Researcher: The target is a Cellvibrionales protein containing a translation elongation factor EFTu/EF1A C-terminal domain, and the binder is a nanobody.

Target sequence: MIIDKFDRNENPDWDPDVLVEVTFTEKAVAVKNGYRPNYKVNGDYLTSTHHWFIETGKAEPNQPTKAFVKLITPEAYSHCLDKGMVIEVGEGSRKIGTAKVIEIYNVQLQKNT

Starting nanobody: QVQLQESGGGLVQPGGSLRLSCAASGSIFSGNDAGWYRQVPGKERELVATIYSNGGTFFADSARGRFTISRGNAKNTVYLQMNNLKPEDTAVYYCWSEAGGGSFGRTWGQGTQVTVSS

Co-folded model of the target and the binder:
Amino acid sequence: MIIDKFDRNENPDWDPDVLVEVTFTEKAVAVKNGYRPNYKVNGDYLTSTHHWFIETGKAEPNQPTKAFVKLITPEAYSHCLDKGMVIEVGEGSRKIGTAKVIEIYNVQLQKNT
Amino acid sequence: QVQLQESGGGLVQPGGSLRLSCAASGSIFSGNDAGWYRQVPGKERELVATIYSNGGTFFADSARGRFTISRGNAKNTVYLQMNNLKPEDTAVYYCWSEAGGGSFGRTWGQGTQVTVSS
Repeated sequence: MIIDKFDRNENPDWDPDVLVEVTFTEKAVAVKNGYRPNYKVNGDYLTSTHHWFIETGKAEPNQPTKAFVKLITPEAYSHCLDKGMVIEVGEGSRKIGTAKVIEIYNVQLQKNT
Repeated sequence: QVQLQESGGGLVQPGGSLRLSCAASGSIFSGNDAGWYRQVPGKERELVATIYSNGGTFFADSARGRFTISRGNAKNTVYLQMNNLKPEDTAVYYCWSEAGGGSFGRTWGQGTQVTVSS
């Protein structure tokens, strides 16, 4: 089910791991809530990321867009993220954009000081 | 709703091998991440292995070098081959997949017991 708005009553187990500002530079059309591109963290690993685009429920090509993001296996990326970090976003091995980390809600993901 | 069913668990001696299978009731593994967690009673579940939709894999340190993960997408199955098993591998092993059909989160199986004991 694609979520047009974040609704915890319909998705009670869906808590975001991070808030990002993502820009999709290699998409021809807007992507909508439920989009699951891969984030490249730790070199060769790309993990699926479930996006909820907060303001309009979608991200237009080349428009920086805020999203709540949930990583499917956050344990694989323990202590890998910082606020302000820029992450390559892909579909398979193809880069399609970048995501800037704004907030980290899941403290497991934060780099150690 | 797609359901996952694990099989292949059992009792094995240290140094032995087991192959766990996870069968899906529908087409879920193609295009989705999947993997295995395990849980020792009284402890939190721990990630064992992941196979990502792009073909990449991840293994926890406790599994790396001894376990392999693969998928048989034509049969809607994910496999965990466990070699050189140790007593500390004793746990309930749970299969999971990304939820299909636009749902967020993960779909979980009911678990299969692996016991490594002489």

Where is the binding site?

Modeller: It spans target loops carrying Trp14, Arg36, Tyr45 to Ser48, Ile72 and Thr73, a strand carrying His50, and a helix with Glu75 and Ala76. Every structure and binding outcome here comes from computational prediction rather than measurement. Numbering is sequential along each chain, not by an antibody scheme.

Researcher: What does E98W do in the nanobody's CDR3?

Modeller: It is predicted to weaken binding. Glu98 forms a salt bridge with target Arg36, hydrogen-bonds to His50 and rests against Ile72. With tryptophan, no reliable binding pose emerges, plausibly because a bulky, neutral ring cannot replace those polar contacts.

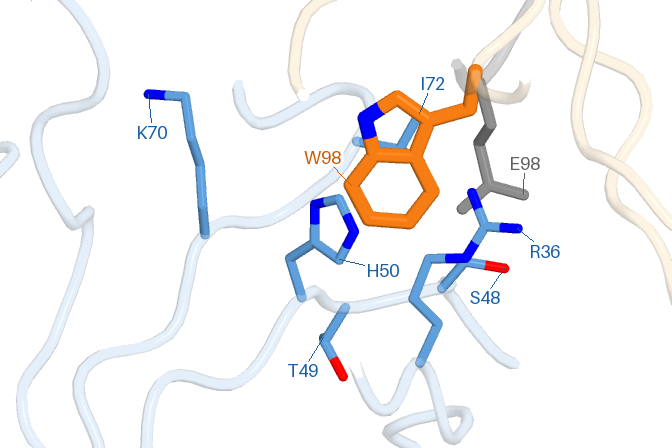
E98W near target Arg36, His50 and Ile72, with the old side chain gray, the new one orange and target residues blue. Only one of the repeated predictions is pictured each time, with dashes for its possible hydrogen bonds; the text follows the consensus of the predictions, so the two can differ.

Researcher: And R106K, in the same loop?

Modeller: That is a predicted gain, so this variant becomes the parent, the design on which further substitutions are made. Arg106 lies against target Ile72; lysine keeps that contact and adds a hydrogen bond to its backbone. Binder Tyr52 also gains a hydrogen bond to target Tyr77, and binder Phe104 meets target Lys70 and Leu71. The smaller charged tip may let the nanobody settle more snugly.

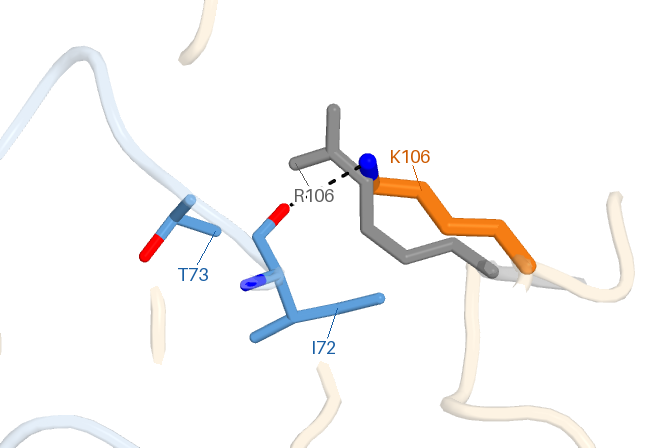
R106K beside target Ile72 and Thr73.

Researcher: What about D33L in CDR1 together with K106A?

Modeller: Predicted affinity decreases sharply. In the parent, Asp33 and Lys106 both contact target Ile72, whereas the variant cannot be placed with confidence. Alanine cannot supply lysine's hydrogen bond, but either substitution could be responsible.

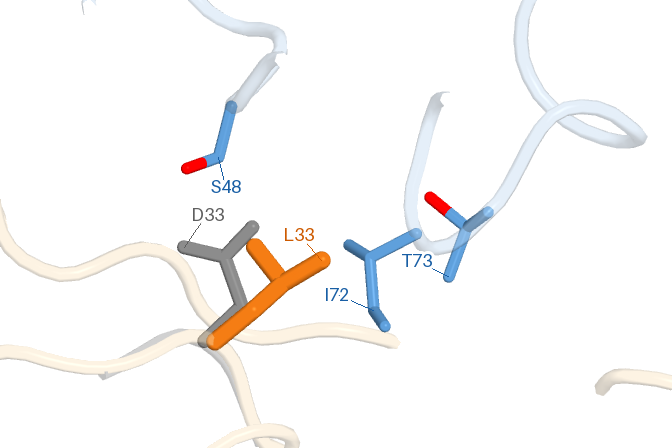
D33L, laid onto the parent's pose, near target Ser48, Ile72 and Thr73.

Researcher: How does N54F in CDR2 fare with F104Y in CDR3?

Modeller: Predicted binding is essentially unchanged, and the parent stays. Position 54 trades a hydrogen bond to target Tyr45's backbone for packing against Asn38, Glu91 and Gly92. Phe104 touches target Trp14, His50 and Lys70 through Ile72, while tyrosine retains only His50. Binder Tyr52 also loses its bond to target Tyr77. The new packing may offset these losses.

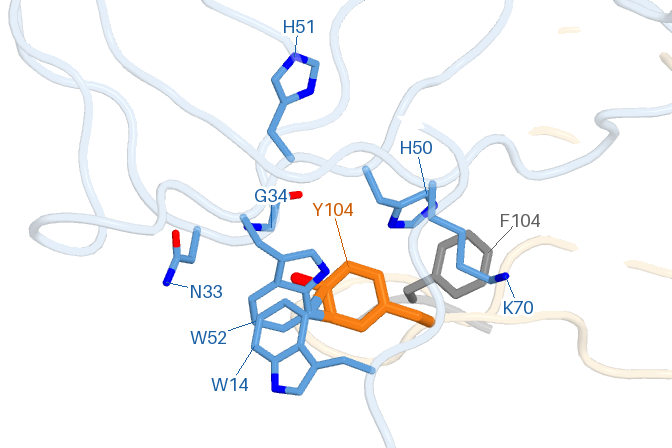
F104Y among target Trp14, His50, Trp52 and Lys70.

Researcher: And A99R in CDR3?

Modeller: It is computed to be about neutral and is not kept. Ala99 has no persistent target contact, and arginine only grazes target Arg36, so the longer side chain seems to add little.

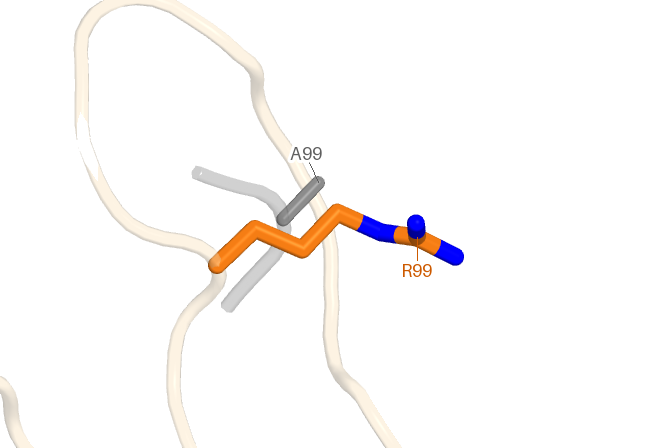
A99R, with no target residue close enough to be drawn.

Researcher: What happens with K106M?

Modeller: Predicted affinity decreases. Methionine still lies against target Ile72 but lacks lysine's hydrogen bond to the backbone, and binder Asp33 loses its own Ile72 contact. This suggests that a similar shape is not enough without the amino group.

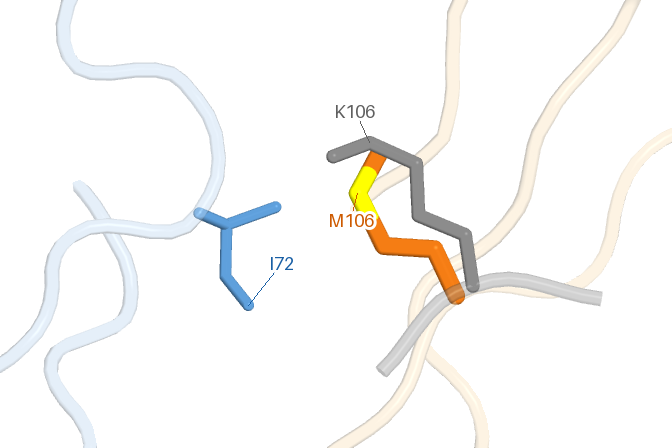
K106M next to target Ile72.

Researcher: And K106V?

Modeller: That gives a large predicted loss, with no dependable pose. Short, branched valine cannot donate lysine's hydrogen bond and probably struggles to reach target Ile72.

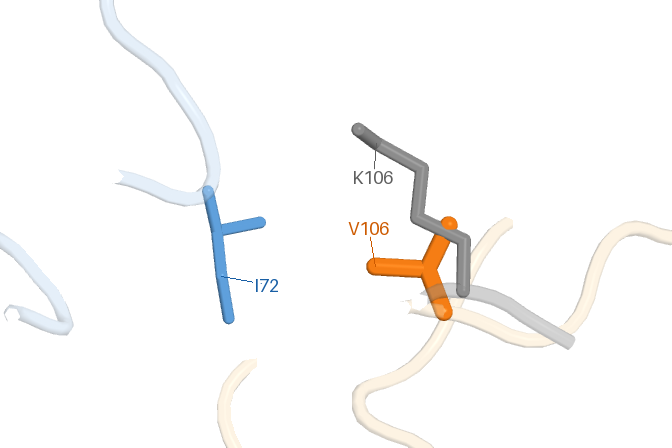
K106V beside target Ile72.

Researcher: What about an aromatic side chain there, K106Y?

Modeller: It is computed to be strongly unfavorable, and the binding arrangement becomes uncertain. Tyrosine can donate a hydrogen bond, but its rigid ring presumably cannot follow lysine's path to the backbone of target Ile72.

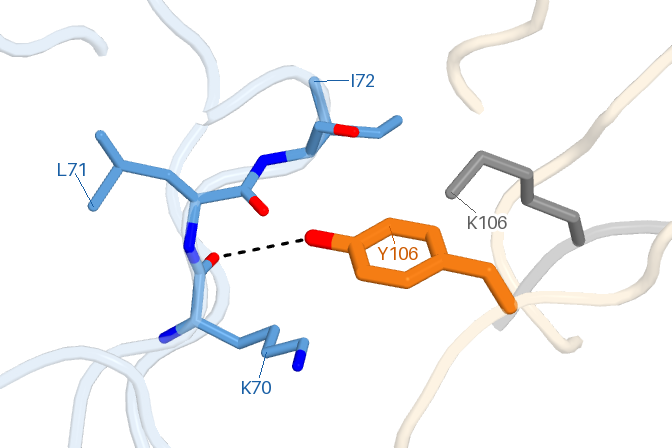
K106Y near target Lys70, Leu71 and Ile72.

Researcher: How do D33N and K106E do together?

Modeller: They are predicted to weaken binding greatly. Both parent residues touch target Ile72, and the variant has no trustworthy pose. Glutamate reverses lysine's charge and removes its donor group, a plausible cause, though the effect of neutralizing Asp33 cannot be separated out.

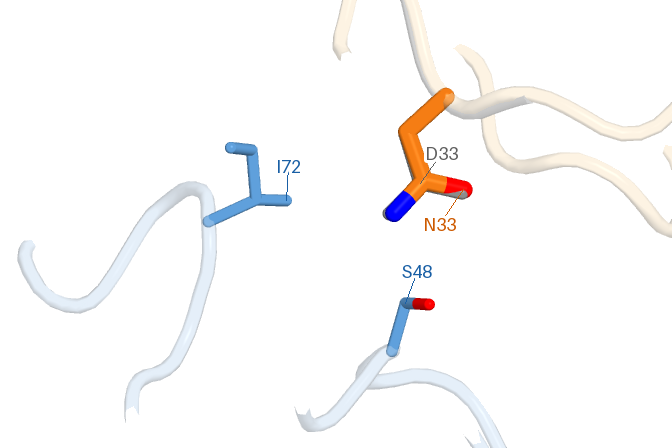
D33N, overlaid on the parent's pose, with target Ser48 and Ile72.

Researcher: And F58M in CDR2 with F104L?

Modeller: The pair brings a large predicted loss. Met58 preserves phenylalanine's contact with target Ala76. Leu104 keeps target Trp14 and His50 but loses Lys70, Leu71 and Ile72. Broad aromatic faces may suit these surfaces better, although neither substitution is seen alone.

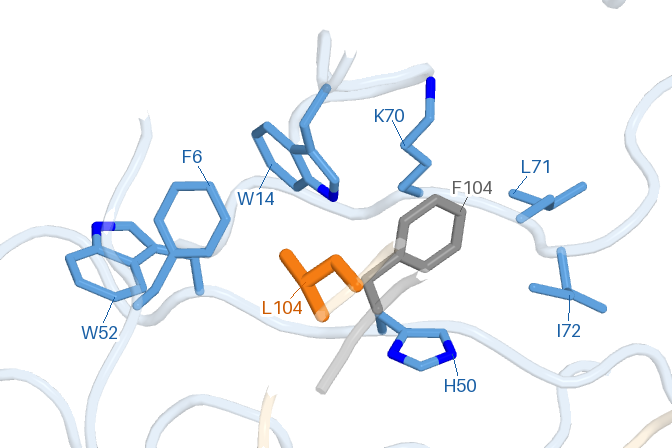
F104L among target Trp14, His50, Lys70, Leu71 and Ile72.

Researcher: What does F29L in CDR1 do alongside K106F?

Modeller: Predicted affinity decreases steeply, and no clear pose remains. Binder Phe29 has no stable target contact, so losing Lys106's bond to target Ile72 is the likelier cause, but an effect on CDR1's shape is possible.

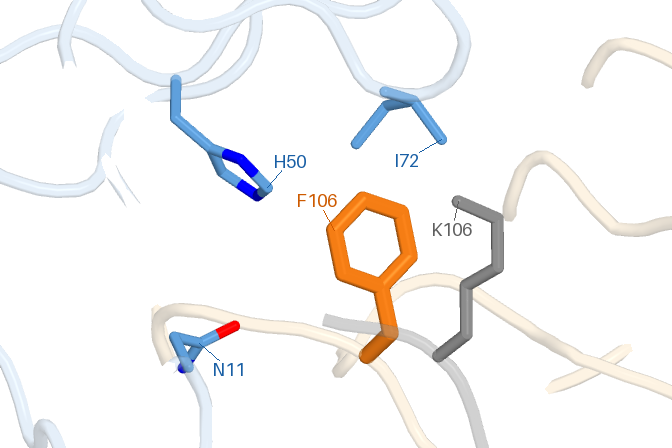
K106F near target Asn11, His50 and Ile72.

Researcher: And N54D with K106I?

Modeller: This variant is computed to be highly unfavorable. Asn54 and Lys106 hydrogen-bond to the target backbone at Tyr45 and Ile72, respectively. Neither new side chain is a donor, which may explain the result, but the pose is too uncertain to show new contacts.

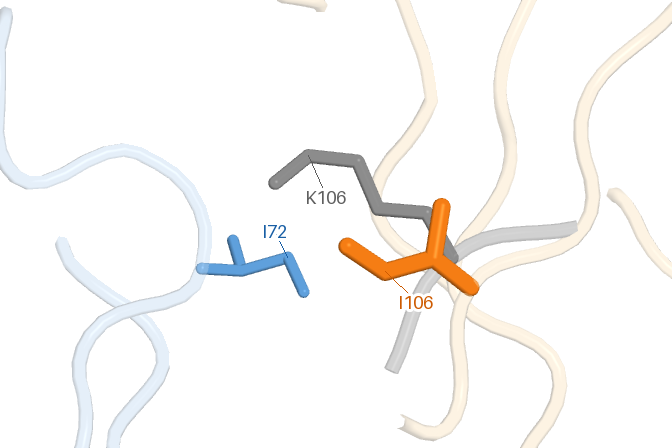
K106I, superimposed on the parent's pose, beside target Ile72.

Researcher: What about the neighboring substitutions G105A and K106F?

Modeller: They are predicted to weaken binding severely, leaving no reliable pose. Gly105 only brushes target Ile72, while Lys106 bonds to it. Alanine might restrict CDR3, but losing lysine could be enough by itself.

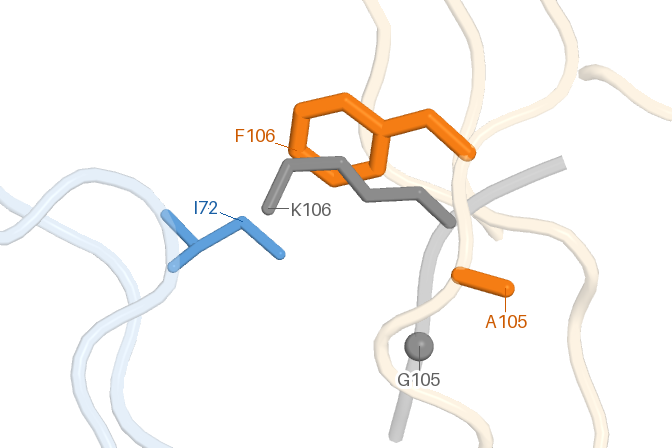
G105A and K106F next to target Ile72.

Researcher: How do G56I and F58P fare in CDR2?

Modeller: The predicted loss is large. Ile56 reaches target Leu46, where glycine has no lasting contact, but Pro58 gives up phenylalanine's packing against target Ala76 and merely skims Tyr77. Binder Asn32 loses its hydrogen bond to target Arg36, and Lys106 its packing against target Ile72. Removing glycine and adding proline may distort the backbone enough to disturb those distant contacts.

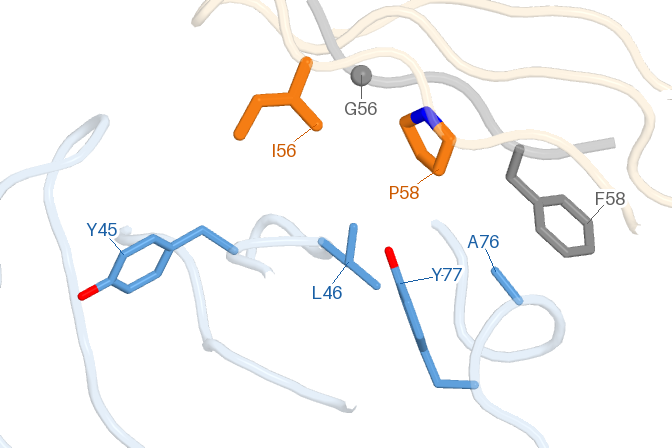
G56I and F58P near target Tyr45, Leu46, Ala76 and Tyr77.

Researcher: And D33E with Y52F in CDR2?

Modeller: Together they are predicted to strengthen binding greatly, making this the new parent. Asp33 only rests against target Ile72. Glu33 keeps that contact, lies against target Thr47, and hydrogen-bonds to the Thr47 and Thr73 side chains and the Ser48 and Thr73 backbone. Phe52 gives up tyrosine's hydrogen bonds to target Thr73 and Tyr77, retains Leu46 and adds packing against Thr47.

The pose shifts as well. Binder Thr50 gains a hydrogen bond to target Thr73, Phe58 meets target Glu75, and Gly105's backbone bonds to target His50. Binder Tyr37 loses its contact with Glu75, as binder Leu47 and Trp96 do with Thr73. Glutamate's extra reach may exploit room left by the missing hydroxyl, but the credit belongs to the pair.

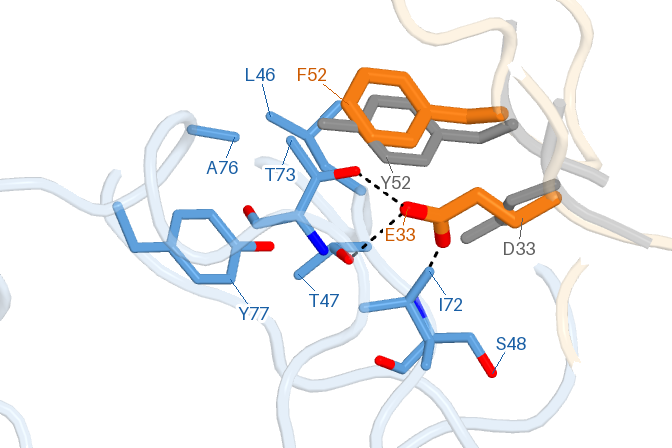
D33E and Y52F among target Leu46, Thr47, Ser48, Ile72 and Thr73.

Researcher: What does E98Q do on that parent?

Modeller: Predicted affinity decreases sharply. Glutamine keeps the hydrogen bond to target Ser48 and touches Arg36 and Ile72, but loses the Arg36 salt bridge and the His50 hydrogen bond. Since its size is close to glutamate's, the negative charge appears to matter.

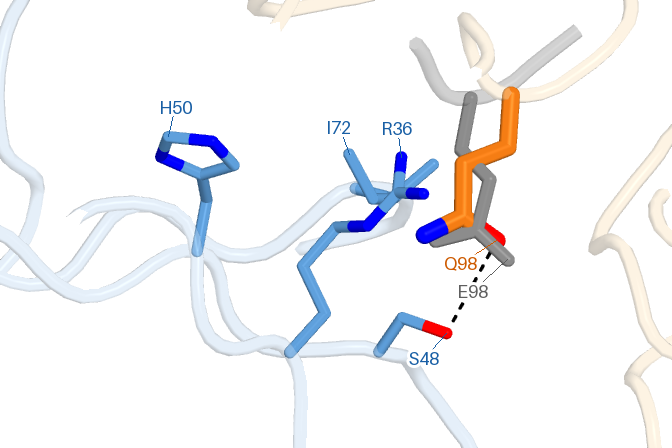
E98Q near target Arg36, Ser48, His50 and Ile72.

Researcher: Which design comes out best overall?

Modeller: The one carrying D33E, Y52F and R106K, with a large predicted gain over the start and a confidently modelled interface.

Final nanobody: QVQLQESGGGLVQPGGSLRLSCAASGSIFSGNEAGWYRQVPGKERELVATIFSNGGTFFADSARGRFTISRGNAKNTVYLQMNNLKPEDTAVYYCWSEAGGGSFGKTWGQGTQVTVSS

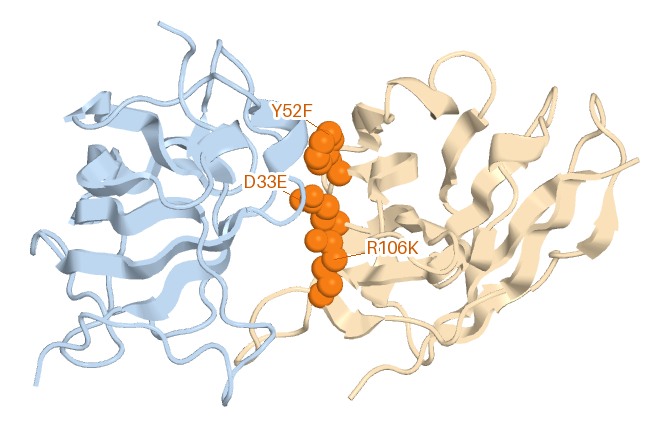
The whole final complex, with the target pale blue, the binder pale orange and the side chains changed by D33E, Y52F and R106K as orange spheres.

Researcher: So what does this target want from a binder?

Modeller: The predictions favor precisely placed polar groups around target Ile72. They favor binder Glu98 opposite target Arg36, Lys106 reaching the Ile72 backbone, and Glu33, paired with Phe52, bonding to target Thr47, Ser48 and Thr73. Aromatic packing appears to support these: binder Phe104 against target Trp14 and His50, and Phe58 against the target helix, though that evidence comes from paired substitutions.

They disfavor neutral replacements for Glu98, hydrophobic or aromatic side chains at 106, and the combinations that remove Phe58's ring. Added bulk at 99 brings no predicted benefit. Even conservative substitutions deserve attention here, because small differences in reach, charge and hydrogen bonding accompany large changes in predicted affinity.